The target is a protein annotated as lipoprotein signal peptidase, possibly a single domain of it. Its binding site spans helices, strands and loops, mixing many acidic side chains with hydrophobic and neutral polar ones.

Target sequence: MKKELPSDEVIIAQTQAWVKNVVVGCNFCPFANREVQRGSIRYTVVRSEDMETCMEAMFAECELLDSDESIETTLVIFPGMFRQFKDYLELIENCEDMLEDNDYEGIYQVAGFHEDYQFADAPADDPANYTNRSLYPMLHLLRESSLDKALENYPDPENIPQRNMEYARKQGLAQMKLLRDSCW

The starting binder, a helical miniprotein of 66 residues: MKELYKALRKVKKSMPPENSLAAKYIVILLKQKAVEGKSEEVIELAKKQGVTSEEVLEELREVLEQ

Backbone model:
């Protein structure tokens, strides 16, 4: 079981299904459909079981974004580590520190996704947690310039967090779980 | 500009939920409003998103007064 991870190609296909069926399908990121249609999302699998290696991989993805404008955004998938949400949160903090230390604040951001994502102020069974419950631990590396552009013509973007939570809660826990779990 | 980013990172860490995709959109909106000189709107939006720390909000106000 511990060493029976699918191939990189299968992990990416599962993650793409999750993006299409959950992120786009529930409109949790109203700008994601364009990037899906344009094929400008980079998916990369980092199988390491070592924090430093995972961090080095994230830094390399920042450098790739610096040099390759055809990549709008990157999903870095960590199937071999961070099974516990608590350990995953340490990865996010370390990555945010790396961005600050390398003058990437204002240029790139990271957003988090995890199988057991839980909002700080929510119980584990809140359907709203499914806005961020992916199939594998992963980080979404975002260009701030892409977010600026996406928001220019979007009405009332300040309501996106509340809209997402209300949508997921109206669907209910069983439905959100079914939708996410169908992507494996 | 670096002072604004540092203050906004503290705002982001004060928002539930932690490190959500939605929080990233809010940080961008706060930055846009701050650049446009809409200081009252920045503070109001941060509070609407659940930021309750007076220390974080006061630091943000100080940066906005520049």
């Amino acid at each position: 079981m511990k060493k029976e991870l699918p191939s990189d190609e299968v992990i990416i296909a599962q993650t793409q299904a999750w993006v299409k069926n959950v992120v786009v399908g529930c409109n949790f990121c109203p700008f994601a459909n364009r990037e899906v249609q344009r094929g400008s999302i980079r998916y990369t699998v980092v199988r390491s079981e070592d924090m430093e290696t995972c961090m080095e991989a994230m830094f390399a993805e920042c450098e790739l974004l610096d040099s390759d404008e055809s990549i709008e955004t990157t999903l870095v998938i960590f199937p071999g580590m961070f099974r516990q949400f608590k350990d995953y949160l340490e990865l996010i903090e370390n990555c945010e520190d790396m961005l600050e230390d390398n003058d990437y604040e204002g240029i790139y951001q990271v957003a988090g996704f995890h199988e057991d994502y839980q909002f700080a102020d929510a119980p584990a069974d809140d359907p709203a947690n499914y806005t961020n419950r992916s199939l594998y631990p992963m980080l979404h590396l975002l260009r701030e310039s892409s977010l600026d552009k996406a928001l220019e013509n979007y009405p009332d973007p300040e309501n996106i967090p509340q809209r997402n939570m209300e949508y997921a809660r109206k669907q209910g826990l069983a439905q959100m779980k079914l939708l996410r779990d169908s992507c494996w | 500009m670096k002072e604004l980013y540092k203050a906004l990172r503290k705002v982001k860490k004060s928002m539930p939920p932690e490190n959500s995709l939605a929080a990233k959109y809010i940080v961008i909106l706060l930055k846009q409003k701050a650049v446009e000189g809409k200081s009252e709107e920045v503070i109001e939006l941060a509070k609407k998103q659940g930021v309750t720390s007076e220390e974080v909000l006061e630091e943000l106000r100080e940066v906005l007064e520049q």

All structures and binding changes here are computed, not measured. Each trial modifies the running best, initially this starting design.

## Trial 1

Would one anticipate the Lys6Arg and Ala22Glu variant to bind less well than the starting design?

Prediction: No, better binding is anticipated, and both replacements carry forward.

In binder helix 1, Arg6 keeps lysine's salt bridge to target Glu100 and adds packing against it. In helix 2, Glu22 rests against target Pro161 as alanine does, but also hydrogen-bonds to target Thr131, Asn132 and Asn164. Either replacement could account for the gain.

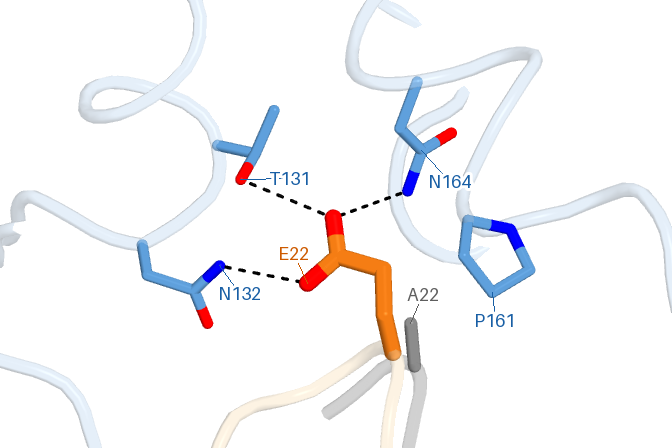
Ala22Glu with target Thr131, Asn132, Pro161 and Asn164, showing the old side chain in gray, the new in orange and target residues in blue. In every panel, a dashed line is a polar contact in that particular model; the text counts only contacts that most of the models share.

## Trial 2

What verdict describes the expected binding consequence of Tyr25Ser with Ile26Val?

Prediction: Decline.

In binder helix 2, Tyr25 lies against target Cys29, Phe31, Leu147 and Ile160, whereas serine meets only Leu151. Next door, valine retains isoleucine's contact with target Pro161 but loses Glu158. The smaller side chains probably cover this largely hydrophobic surface less well, though their effects cannot be separated.

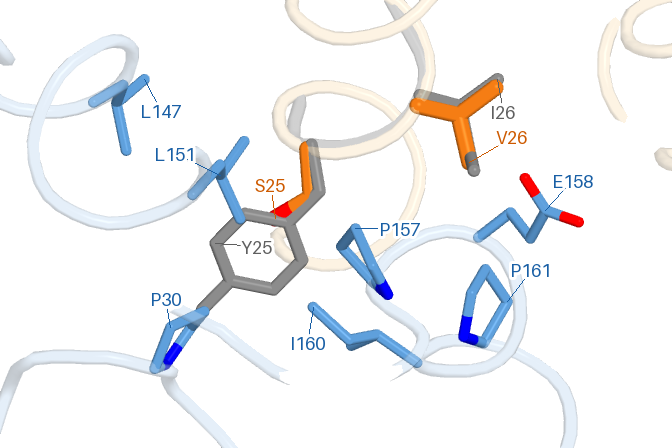
Tyr25Ser and Ile26Val with target Leu147, Leu151, Glu158, Ile160 and Pro161.

## Trial 3

How does Leu21Lys compare with the running best in affinity?

Prediction: Its computed affinity falls far short.

Leu21, in binder helix 2, contacts target Cys29 and Phe113, and its backbone hydrogen-bonds to target Asn132. The lysine variant cannot be placed reliably, so its contacts are unknown. A plausible cause is the cost of burying a charge among nonpolar neighbors.

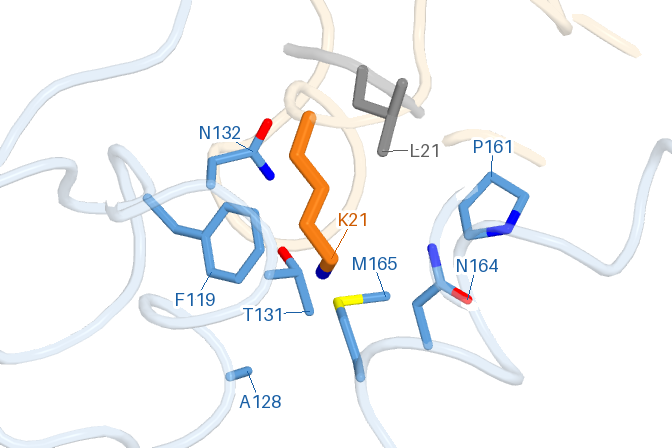
Leu21Lys laid onto the earlier design's pose, with target Phe119, Thr131, Asn132 and Asn164.

## Trial 4

Does Ser20Val make this a weaker binder?

Prediction: Yes, weaker binding is expected.

Ser20, in the loop before binder helix 2, sits against target Tyr117. Valine loses that contact and only grazes target Glu96. Binder Arg9 also shifts from target Glu93 and Glu96 toward Glu100 and Glu105. The loop may accommodate a larger side chain poorly.

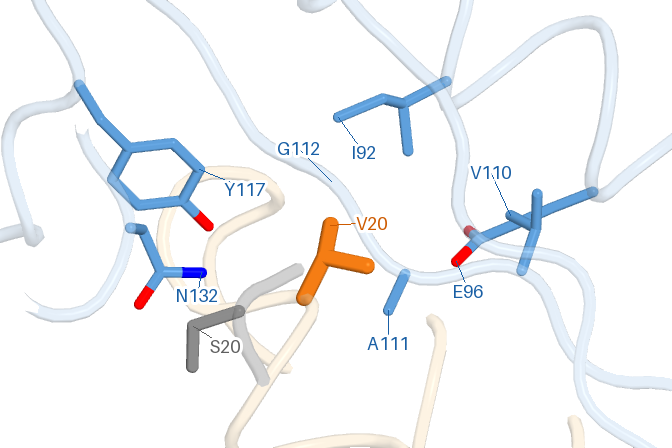
Ser20Val with target Glu96, Gly112, Tyr117 and Asn132.

## Trial 5

Would one anticipate Glu22Asn to bind less well than the running best?

Prediction: Yes, weaker binding is anticipated.

Asparagine still touches target Pro161 but lacks glutamate's hydrogen bonds to target Thr131, Asn132 and Asn164. This suggests that the longer reach and carboxylate of binder Glu22 suit that cluster of hydrogen-bond donors.

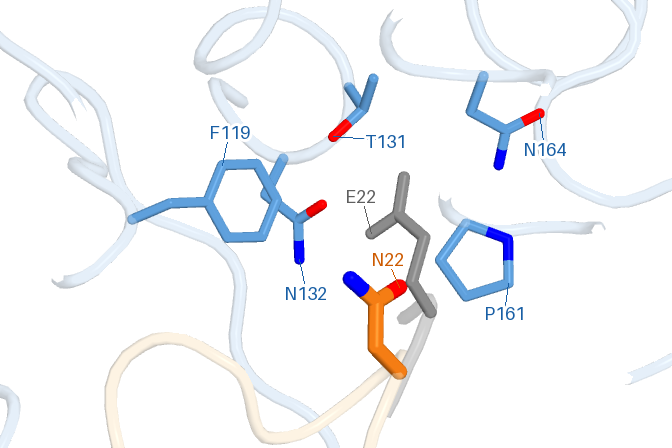
Glu22Asn with target Thr131, Asn132, Pro161 and Asn164.

## Trial 6

What is the expected effect of Lys24Arg on binding?

Prediction: Improvement. The replacement carries forward.

In binder helix 2, Lys24 contacts target Ala111 and Leu142 and hydrogen-bonds to His140. Arginine keeps only the Ala111 contact. Meanwhile, binder Arg9 gains packing against target Glu100 and loses a salt bridge to Glu96. These contacts do not explain the gain.

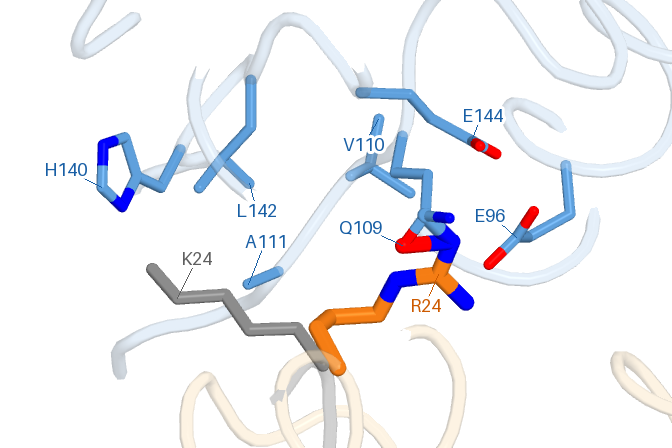
Lys24Arg with target Ala111, His140 and Leu142.

## Trial 7

How does the affinity of Gln49Ala compare with that of the running best?

Prediction: It is modelled to fall short.

Gln49, in binder helix 3, hydrogen-bonds to the backbone of target Glu158. Alanine's methyl group cannot do so and finds no lasting contact. The lost bond is the likely cost, even though binder Arg24 picks up a contact with target Leu147.

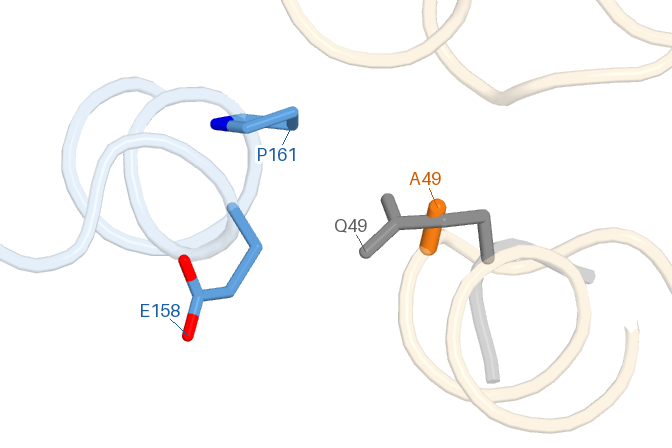
Gln49Ala with target Glu158 and Pro161.

## Trial 8

Do Leu21Phe and Leu45His together weaken binding?

Prediction: No, predicted binding is about the same, and neither is kept.

Binder Phe21 retains leucine's contacts with target Cys29 and Phe113 and adds Phe28 and Asn132. In binder helix 3, His45 only brushes target Glu158, as leucine does. The extra contacts bring no net benefit, although the replacements could offset each other.

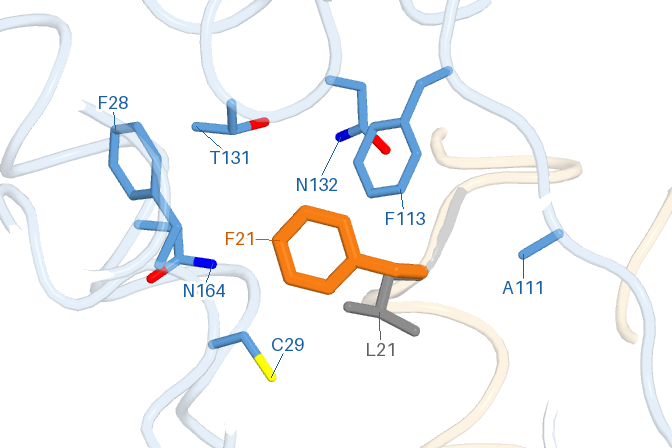
Leu21Phe with target Phe28, Cys29, Phe113 and Asn132.

## Trial 9

Which verdict sums up the expected binding effect of Arg24Asn?

Prediction: Improvement. Asn24 joins the running best.

Where arginine touches target Ala111, asparagine lies against Gln109 and hydrogen-bonds to the backbone of Val110. A short amide seems well matched to this target strand. Binder Arg6 also gains packing against target Glu100 and Glu105.

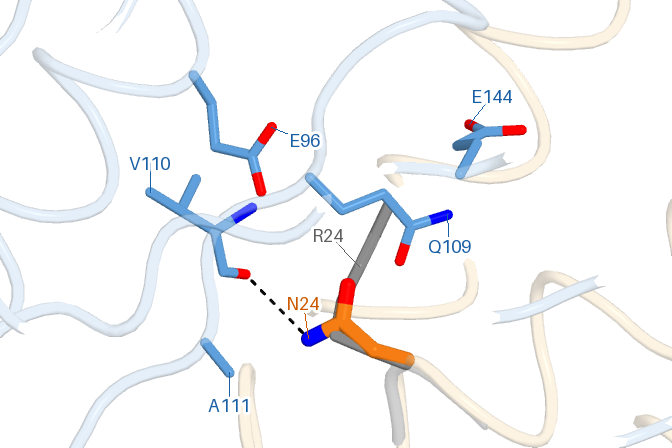
Arg24Asn with target Gln109, Val110 and Ala111.

## Trial 10

Would one anticipate Tyr25Arg with Leu45Phe to bind less well than the running best?

Prediction: Yes, far weaker binding is anticipated.

Binder Tyr25 nestles against target Pro30, Phe31, Leu147 and Ile160, while arginine meets only Pro161. Binder Phe45 keeps leucine's contact with target Glu158. Exchanging an aromatic ring for a charge at a hydrophobic patch is the likelier cause, but neither replacement is tested alone.

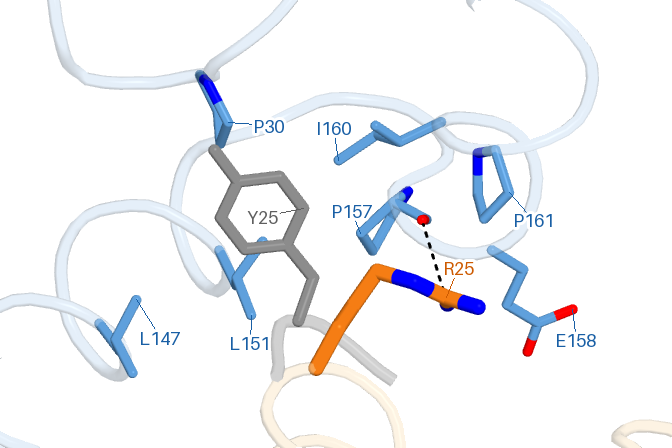
Tyr25Arg with target Pro30, Leu147, Ile160 and Pro161.

## Trial 11

What is Asn24Tyr expected to do to binding?

Prediction: Weaken.

Tyrosine keeps the contact with target Gln109 and reaches Leu142, Glu144 and Leu147, but gives up asparagine's hydrogen bond to the Val110 backbone. Broader packing apparently fails to compensate for that specific bond.

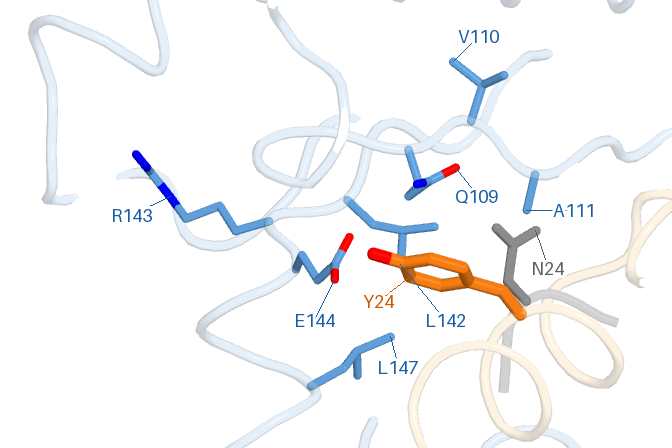
Asn24Tyr with target Gln109, Val110, Leu142, Glu144 and Leu147.

## Trial 12

How does Leu45Arg measure up to the running best in affinity?

Prediction: Its computed affinity is a close match, and Leu45 stays.

Arginine preserves leucine's packing against target Glu158 and adds a salt bridge to it. The charges are complementary, but the cost of shedding water and restraining a flexible side chain may cancel the benefit.

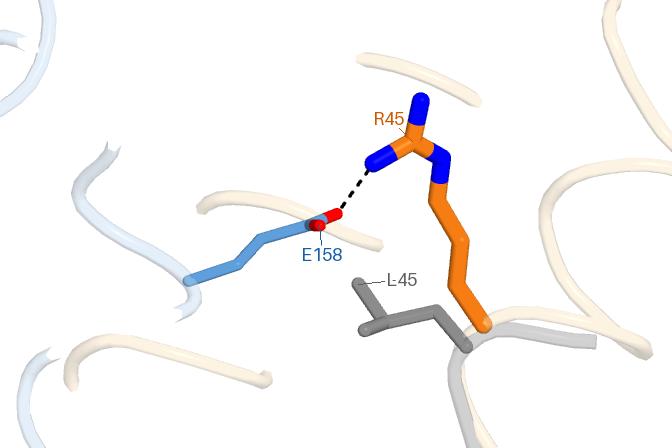
Leu45Arg with target Glu158.

## Trial 13

Does Lys13Arg make this a weaker binder?

Prediction: Yes, it is predicted to be weaker.

In binder helix 1, both side chains touch target Glu93, but arginine moves the salt bridge from Glu93 to Glu96. Binder Arg9 also loses its bridge to target Glu93, and binder Arg6 its bridge to target Glu105. Despite the conserved charge, the new shape may unsettle this network.

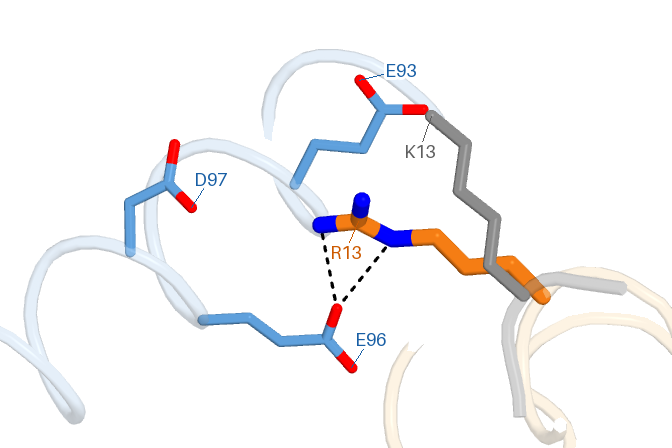
Lys13Arg with target Glu93, Glu96 and Asp97.

## Trial 14

Would one anticipate Ser20Asn with Leu45Arg to bind less well than the running best?

Prediction: Yes, weaker binding is anticipated.

Binder Ser20 here only skims target Ala111, Gly112, Tyr117 and Asn132. Asparagine presses against the last two and hydrogen-bonds to Tyr117, while binder Arg45 again pairs with target Glu158. However, binder Lys12 loses its hydrogen bond to target Val110, and binder Leu21 its contact with target Phe113. Since Leu45Arg alone changes little, Ser20Asn is probably responsible, perhaps by crowding the loop.

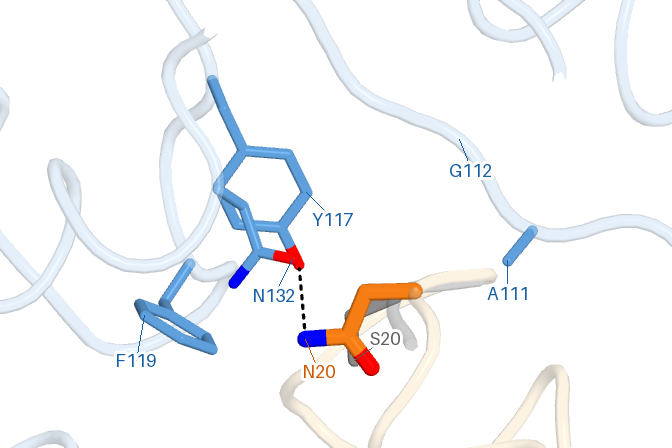
Ser20Asn with target Ala111, Gly112, Tyr117 and Asn132.

## Trial 15

What verdict describes the expected binding consequence of Leu21Gln?

Prediction: Improvement. The replacement is kept.

Leucine contacts target Cys29, Ala111, Phe113 and Leu142, and glutamine retains only Phe113. The preceding binder loop, however, gains contacts: Pro16 trades target Asp121 for Phe119, Pro17 meets target Tyr117, and Glu18 hydrogen-bonds to the backbone of target Ala120. Glutamine may let this loop settle better without introducing a charge as lysine does.

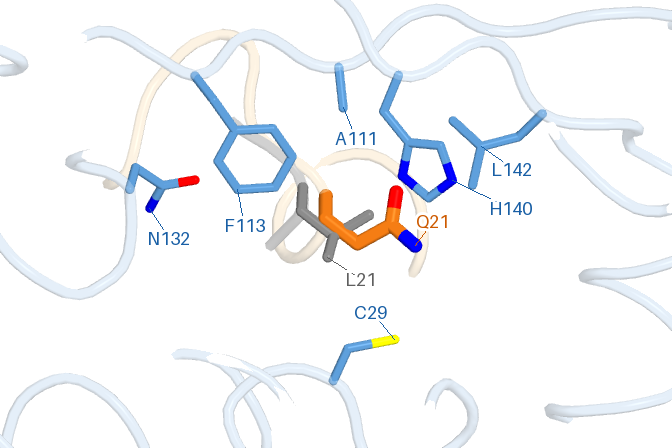
Leu21Gln with target Cys29, Ala111, Phe113 and Leu142.

## What the predictions favor

The best design overall carries Lys6Arg, Leu21Gln, Ala22Glu and Lys24Asn. It is predicted to bind far better than the start, with a confidently modelled interface.

Its sequence: MKELYRALRKVKKSMPPENSQEANYIVILLKQKAVEGKSEEVIELAKKQGVTSEEVLEELREVLEQ

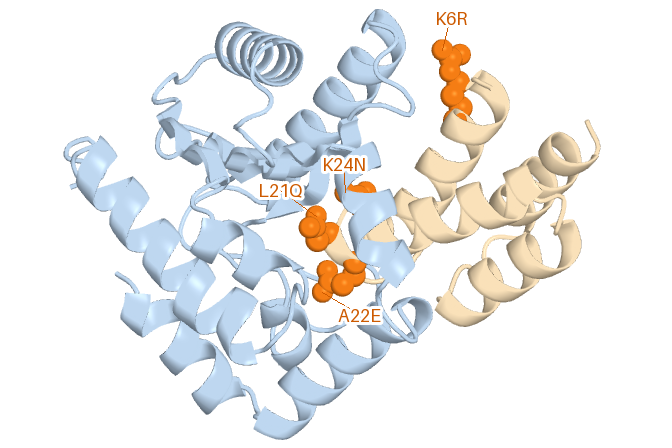
The final complex, with the target pale blue, the binder pale orange and side chains that differ from the start as orange spheres.

The predictions favor a basic face on binder helix 1, where Lys2, Arg6, Arg9, Lys12 and Lys13 meet the target's acidic stretch from Glu93 to Glu105. On helix 2, they favor aromatic Tyr25 against the hydrophobic patch around target Phe31, Leu147 and Ile160, with binder Ile26, Ile28 and Leu29 packing alongside.

Elsewhere on the binder, they favor well-placed polar groups: Glu22 for target Asn132 and Asn164, and the amides of Asn24 and Gln49 for the target backbone. Position 20 fares best with small serine and position 21 with uncharged glutamine, while position 45 appears tolerant.

They argue against lysine at binder position 21, arginine at 13, tyrosine at 24, bulkier residues at 20, and shortening 22 or 49. Small or charged residues at 25 also look unfavorable, although that evidence comes only from paired replacements.